Student: The target is a bacterial PCRF domain-containing protein: MALKVEVSVGELLDKITILEIKSERIDDPAKLVNVRRELELLRDTWNASPLAATDVAAEVTGLKTVNEELWEIEDDIRRHEAAADFGESFVKLARSVYHANDRRAALKKDLNLKCGSTLVEEKSYVDYSREKD

The starting nanobody, numbered sequentially along its chain, is: DVQLVESGGGLVQPGGSLRLSCAASGFTFSKYRMGWFRQAPGKEREFIGTIRAIDSATWYAVSEKGRFTISRDNSKNTLYLQMNSLRPEDTAVYYCARKSYDGGPDDYRYWGQGTLVTVSS

The predicted pose of the binder on its target:
């Protein structure tokens, strides 16, 4: 039994893109079972919402790209730290973290605006059962 | 199946140059960080450097600074290692590897068969 909380469209789709990346990149079958189960649950929540008819493809693609970038930046930061490599490349890397996070936040905001916050809140409940045709 | 096939190794004189290639298949090459490693006879496998997928940014081990260049061509699913100013101590089997995202930032689990580079007068 899972807890149900109200989340914005931006938060939901952001988490879906993160899980998609994990499902594509993780090789351990045991980890993949859990990742794919959660991804399916969140995709079902999204697809059950009338908001899923909204054309959000560009924003979701952008969000996935930014999350892929953030994963690579984290790896690079850890490698620079391990090597004590704190020169200009490290500074650029550190600055890229918050630039990427700003882009991620902007995309989440665009998703929320496009779908409307009040409508998103109501549609995030999984038992909202009927789409309007 | 993930497959990585290195080529371009051979005999070269000190001061010479070689370009190694790594042909990748069985995965979406453009989505994965790649790395180059080498193993000299009787030594442990040594990290040379890495290139990330999203913008081809590179990072090199300090010992290789300035002599080796990693690049990639996503349209050909090929990773490259340009080696200049070769020295006898660069003699090794050279391996390309694909990052595994299960572990930490240095976790490489998929390897090619290697290509031998011999630097000798």
């Amino acid at each position: 039994m899972a807890l149900k909380v109200e989340v914005s469209v931006g938060e939901l789709l952001d988490k879906i893109t993160i899980l998609e990346i994990k499902s594509e990149r993780i090789d351990d079958p045991a980890k993949l079972v859990n990742v794919r189960r959660e991804l399916e649950l969140l995709r079902d929540t999204w697809n059950a919402s009338p908001l899923a008819a909204t054309d959000v493809a560009a924003e979701v693609t952008g969000l996935k790209t930014v999350n892929e970038e953030l994963w690579e930046i984290e790896d690079d930061i850890r490698r620079h730290e391990a090597a004590a490599d704190f020169g200009e490349s490290f500074v650029k890397l550190a600055r890229s973290v918050y630039h990427a996070n700003d882009r991620r936040a902007a995309l989440k905001k665009d998703l929320n605006l496009k779908c409307g916050s009040t409508l998103v809140e109501e549609k995030s409940y999984v038992d909202y059962s009927r789409e309007k045709d | 199946d993930v497959q990585l096939v290195e080529s371009g190794g051979g005999l070269v004189q000190p001061g010479g140059s070689l370009r190694l290639s790594c042909a990748a298949s069985g995965f979406t090459f453009s989505k994965y960080r790649m790395g180059w490693f080498r193993q000299a006879p009787g030594k442990e496998r040594e990290f040379i450097g890495t290139i990330r997928a999203i913008d081809s940014a590179t990072w090199y081990a300090v010992s290789e600074k300035g002599r080796f260049t990693i690049s990639r061509d996503n349209s050909k699913n090929t990773l490259y290692l340009q080696m200049n100013s070769l020295r006898p101590e660069d003699t090794a089997v050279y391996y390309c590897a694909r990052k595994s995202y299960d572990g930490g930032p240095d976790d490489y689990r998929y390897w090619g068969q290697g290509t031998l580079v011999t630097v000798s007068s």

Tutor: All structures and outcomes here are computed predictions rather than measurements, so real binding may differ.

Student: What does the first trial, R52→Y + D102→E in the binder, do?

Tutor: It is predicted to diminish binding greatly. In CDR2, R52 forms a salt bridge with target D76, while D102 in CDR3 hydrogen-bonds to the target backbone at D27 and D28. Tyrosine removes a charge and glutamate adds length, but the mutant has no reliable pose, and neither mutation can be singled out. The starting design remains the reference.

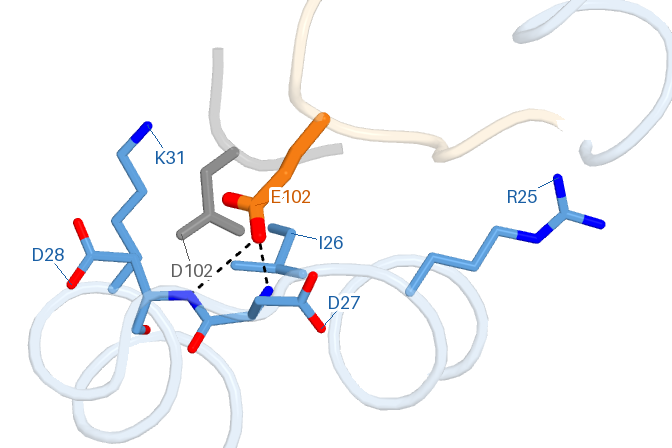
Binder D102→E, with the old side chain gray, the new one orange, and target R25, I26, D27, D28 and K31 blue. Throughout, dashed lines are the polar contacts of just the one model drawn; the text goes by what most predictions agree on, which may be fewer bonds.

Student: What about K99→R in CDR3?

Tutor: This is expected to enhance affinity, and it becomes the reference. Arginine keeps lysine's salt bridge to target D75 and also rests against that residue, so its broad, flat charged group may fit the helix surface better.

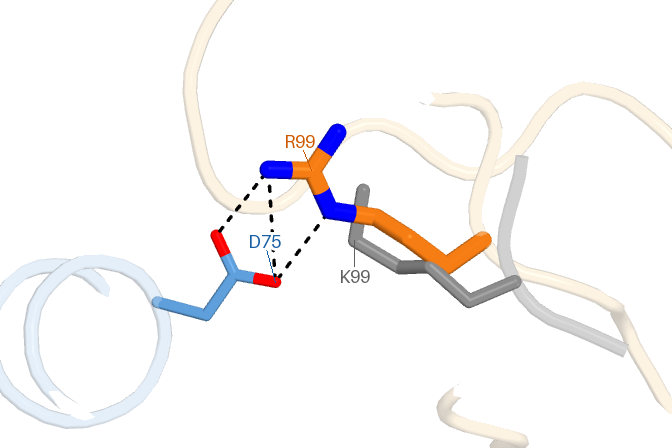
Binder K99→R beside target D75.

Student: How does R33→A + Y108→I fare?

Tutor: It is predicted to bind far more weakly. In the reference, R33 of CDR1 forms salt bridges with target E72, D75 and D76, which alanine cannot make, and the pose shifts. Y108 in CDR3 only grazes target R79, so the lost charge is the likelier cause, though the pair cannot prove it.

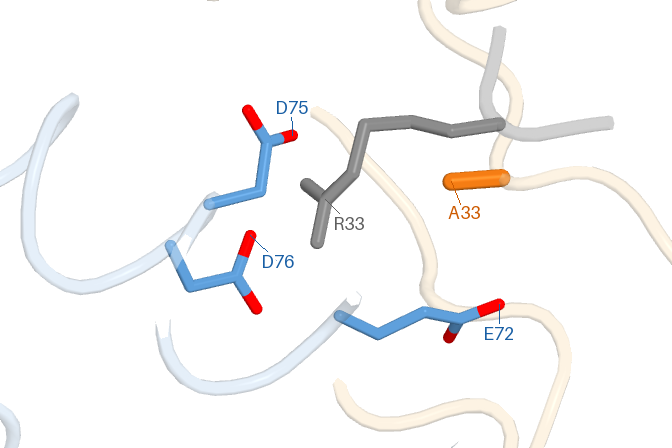
Binder R33→A with target E72, D75 and D76.

Student: And W59→L in CDR2?

Tutor: Predicted binding is about unchanged, and the reference keeps W59. Tryptophan lies against target R79, H80 and A83, hydrogen-bonding to H80 and D85. Leucine contacts target D76, R79 and H80 without those bonds, suggesting they are dispensable.

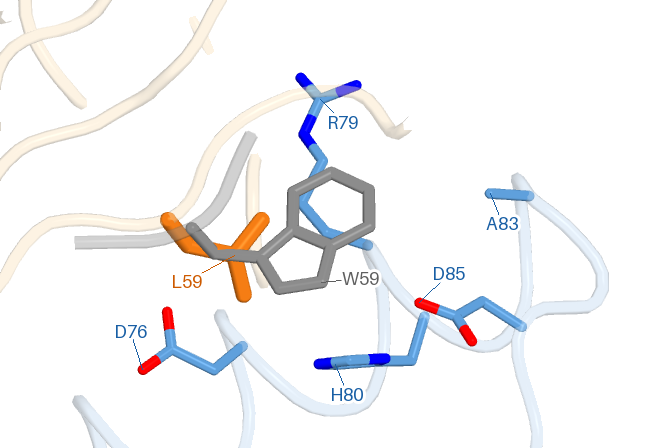
Binder W59→L among target D76, R79, H80, A83 and D85.

Student: What happens with R33→L?

Tutor: It is expected to reduce affinity. Leucine only brushes the acidic patch where arginine makes its salt bridges, and it cannot bond to the backbone of target E72. Hydrophobic bulk seems a poor substitute for positive charge here.

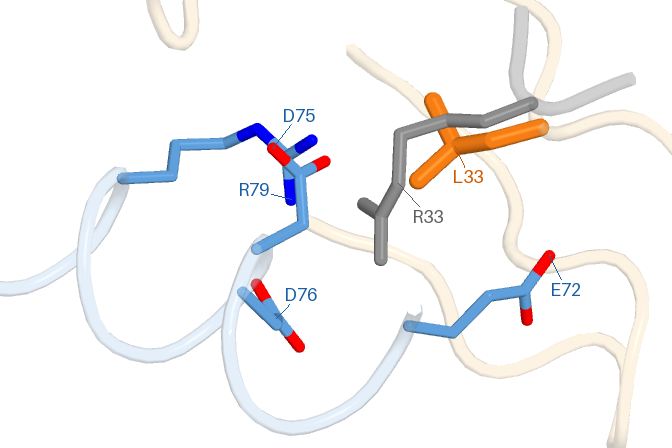
Binder R33→L with target E72, D75, D76 and R79.

Student: What does I54→N do in CDR2?

Tutor: The mutant is predicted to bind more weakly. Isoleucine leans on target E69 and E72, whereas asparagine finds no lasting contact. Glutamates have nonpolar stems beneath their charged tips, which probably give a hydrophobic side chain somewhere to sit.

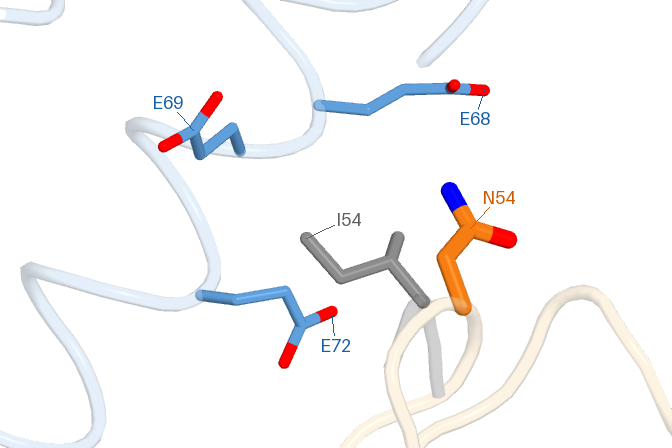
Binder I54→N near target E68, E69 and E72.

Student: And K31→H in the binder's CDR1?

Tutor: That is predicted to boost binding. Lysine holds a positive charge close to target R25, itself positive. Histidine, mostly neutral, settles against target E24 and R25 and makes a backbone hydrogen bond to R25. Relief of repulsion plausibly helps, and H31 joins R99 in the reference.

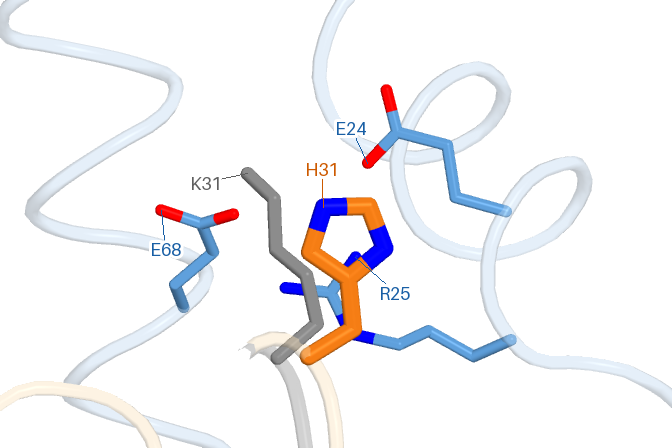
Binder K31→H with target E24, R25 and E68.

Student: What comes of Y32→F + R33→K, in the same loop?

Tutor: Together they are expected to enhance affinity, and both enter the reference. Phenylalanine stays against target R25 but gives up tyrosine's hydrogen bonds to the target backbone. Lysine keeps the salt bridges to target D75 and D76 and releases E72, which now hydrogen-bonds to binder Y101. That exchange may help, but neither mutation can take the credit alone.

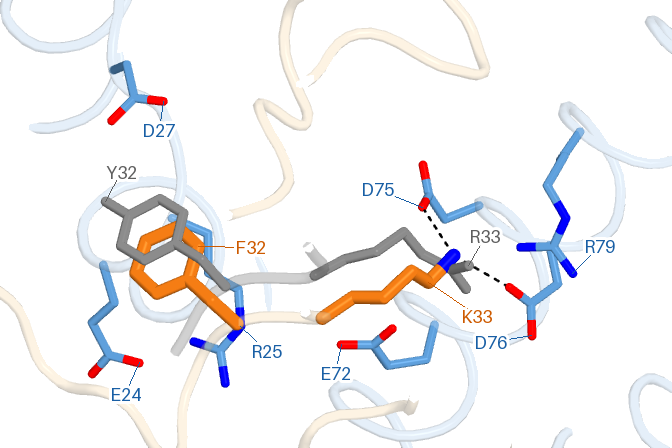
Binder Y32→F + R33→K with target E24, R25, E72, D75 and D76.

Student: How about D102→S + P105→G in CDR3?

Tutor: The pair is predicted to diminish binding sharply. Serine preserves the hydrogen bonds to the target backbone at D27 and D28, but glycine loses proline's contact with target R78 and A82. Binder Y101 also lets go of target E72 and D75. Replacing rigid proline with flexible glycine may loosen the loop, although serine could contribute too.

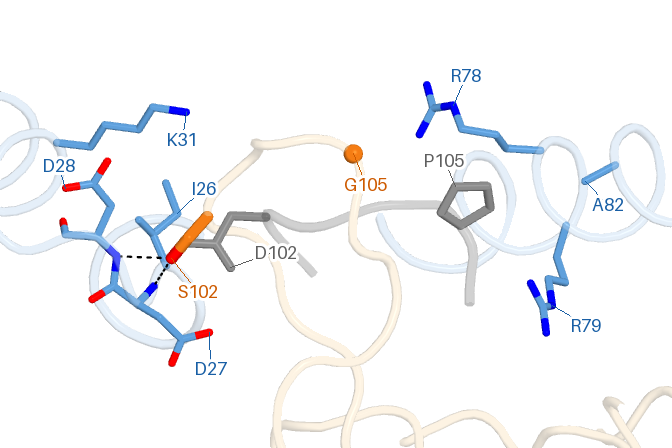
Binder D102→S + P105→G with target I26, D27, D28, R78 and A82.

Student: What is the effect of K33→Q?

Tutor: This design is predicted to bind much more weakly. Glutamine is polar but uncharged, and the salt bridges to target D75 and D76 give way to glancing contacts. Like the leucine trial, this points to a need for positive charge.

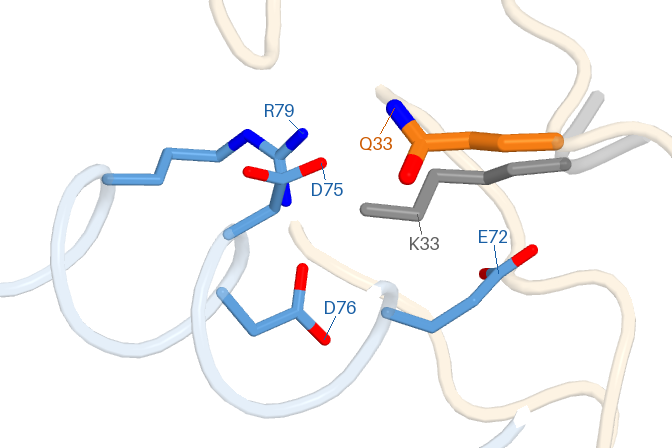
Binder K33→Q near target E72, D75, D76 and R79.

Student: And I54→L + Y101→R?

Tutor: They are expected to reduce affinity. Leucine retains isoleucine's contacts with target E68 and E69. In CDR3, tyrosine spans target R25, W71, E72 and D75; arginine gains a salt bridge to D75 but loses R25 and E72 and approaches the positive R78. The new ion pair may not repay those costs, though leucine's share is unknown.

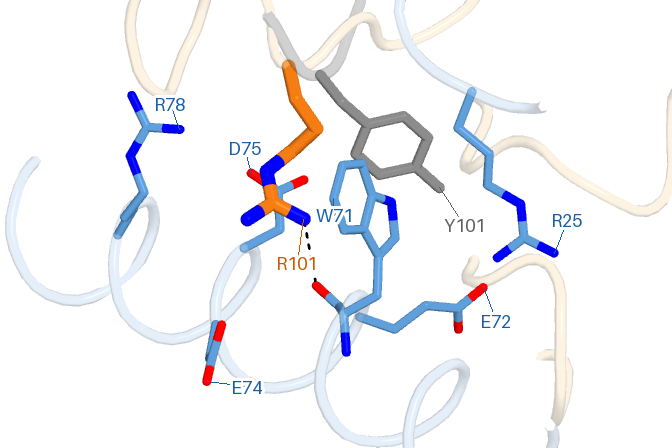
Binder Y101→R among target R25, W71, E72, D75 and R78.

Student: What does Y110→N do?

Tutor: Expected affinity stays about level, so the reference stands. This CDR3 tyrosine touches target D27, and asparagine makes no stable contact, suggesting that the ring adds little.

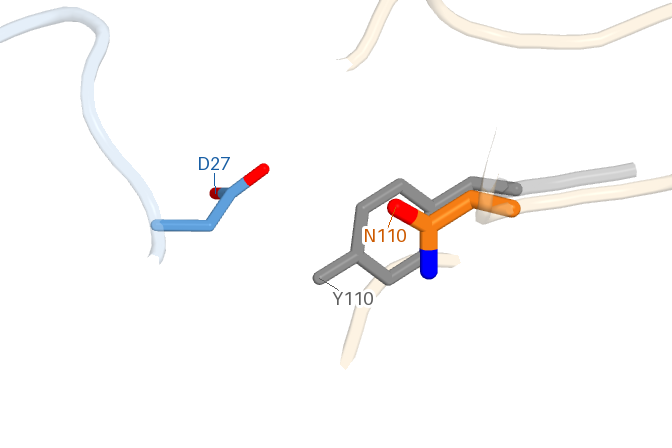
Binder Y110→N beside target D27.

Student: How does K33→R + D106→Q turn out?

Tutor: It is predicted to diminish binding. Arginine adds a salt bridge to target E72. In CDR3, where aspartate only skims target R79, glutamine lies along R78 and R79 and forms hydrogen bonds with D75 and R78. The contacts look richer, so they do not explain the result.

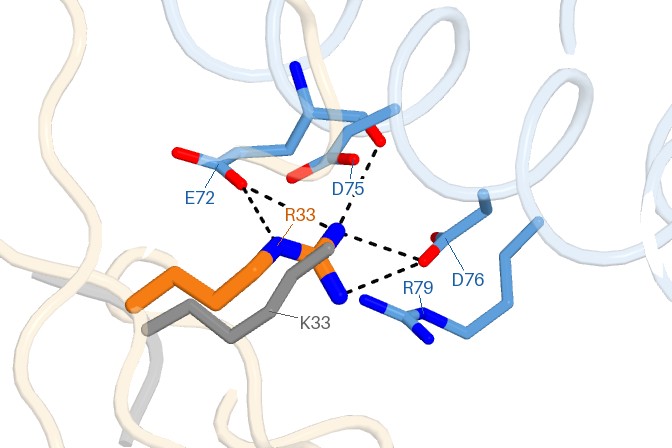
Binder K33→R with target E72, D75, D76 and R79.

Student: What about G103→R + P105→D in CDR3?

Tutor: These are expected to reduce affinity substantially. Glycine's backbone hydrogen bond to target R78 disappears, as does proline's fit against R78 and A82. Arginine scarcely reaches target K31, and aspartate finds no steady partner. Glycine and proline may shape this turn in a way the replacements cannot.

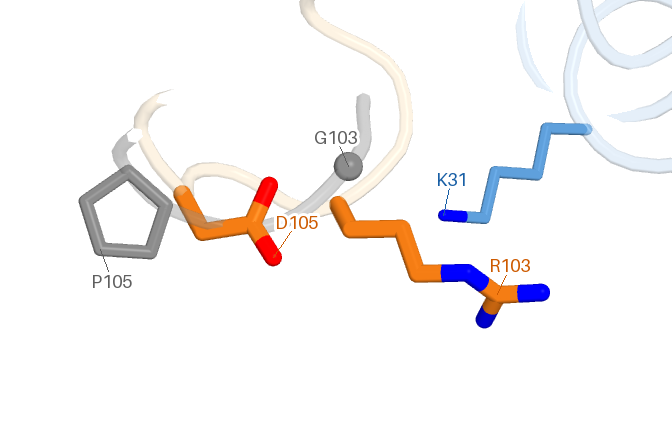
Binder G103→R + P105→D near target K31, with the old binder laid onto the new pose.

Student: And Y101→F?

Tutor: The mutant is predicted to bind more weakly. Without the hydroxyl, the hydrogen bond to target E72 is gone, and the ring trades target E72 and D75 for I21 and K22 while keeping R25 and W71. Binder H31 and G103 also lose their backbone hydrogen bonds to the target, so the hydroxyl may help seat both loops.

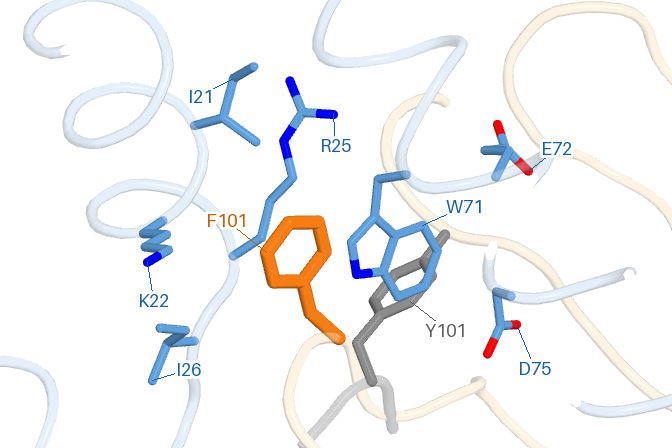
Binder Y101→F among target I21, K22, R25, W71, E72 and D75.

Student: What happens with F32→E?

Tutor: It is predicted to diminish binding greatly. Phenylalanine rests on target R25, but glutamate makes no lasting contact despite its complementary charge. Neighboring binder H31 also loses its hold on target E24 and R25. An aromatic face seems to suit this arginine better than an acid does.

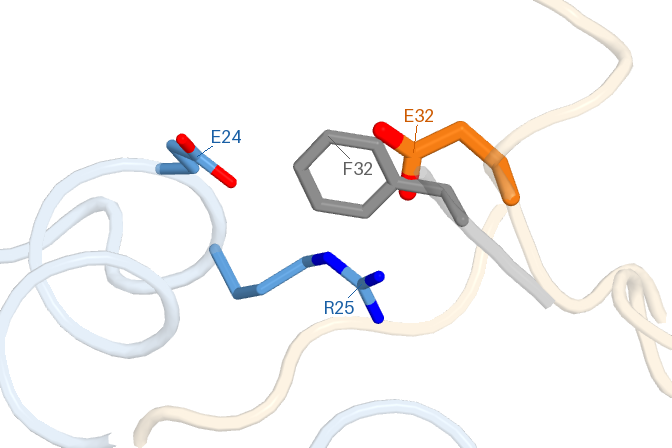
Binder F32→E with target E24 and R25.

Student: And F32→D?

Tutor: This too is predicted to bind far more weakly. The short aspartate hardly reaches target R25 and forms no salt bridge. Here binder H31 keeps its contacts, which strengthens the inference that replacing the ring with an acid is itself costly.

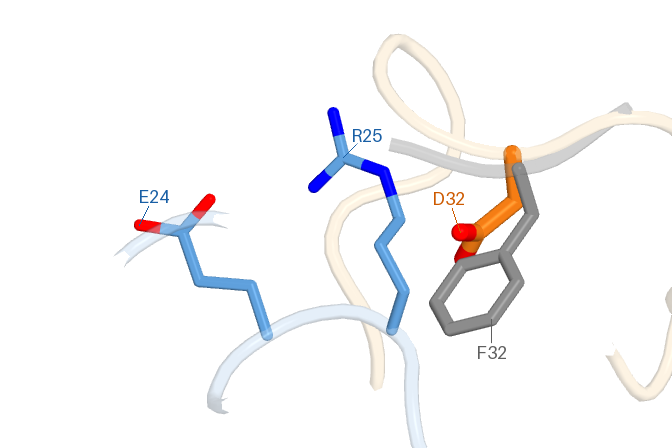
Binder F32→D with target E24 and R25.

Student: Which design is best overall?

Tutor: The reference carrying K31→H + Y32→F + R33→K + K99→R, which is predicted to bind far more tightly than the start: DVQLVESGGGLVQPGGSLRLSCAASGFTFSHFKMGWFRQAPGKEREFIGTIRAIDSATWYAVSEKGRFTISRDNSKNTLYLQMNSLRPEDTAVYYCARRSYDGGPDDYRYWGQGTLVTVSS

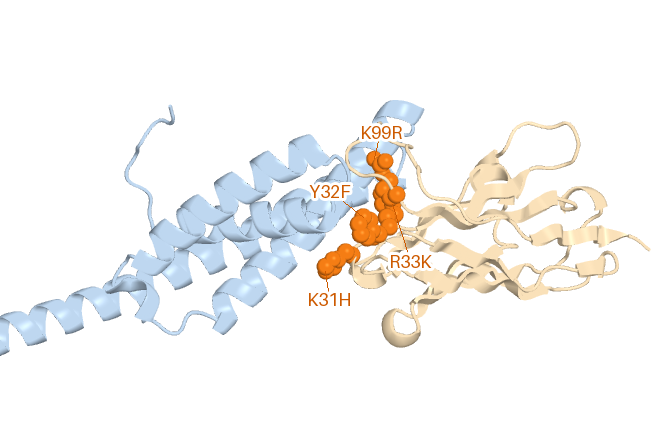
The whole final complex, with the target pale blue, the binder pale orange and side chains that differ from the start as orange spheres.

Student: What does this target want from a binder?

Tutor: The predictions favor positive charge facing target D75 and D76, supplied by binder K33, R99 and R52, with the clearest evidence at position 33. Around target R25 they favor rings, with histidine at binder position 31 and phenylalanine at 32. They also favor tyrosine at 101, reaching from target R25 to E72, and a hydrophobic side chain at 54 against the target's glutamates. Binder D102, G103 and P105 look worth keeping, although, like R52, they change only in paired mutations. Positions 59 and 110 appear more tolerant.

The predictions argue against a neutral residue at binder position 33, an acid at 32, lysine at 31, asparagine at 54 and removal of the hydroxyl at 101. Matching charges appears useful at the target's acidic helix, but is no replacement for aromatic contact at its R25.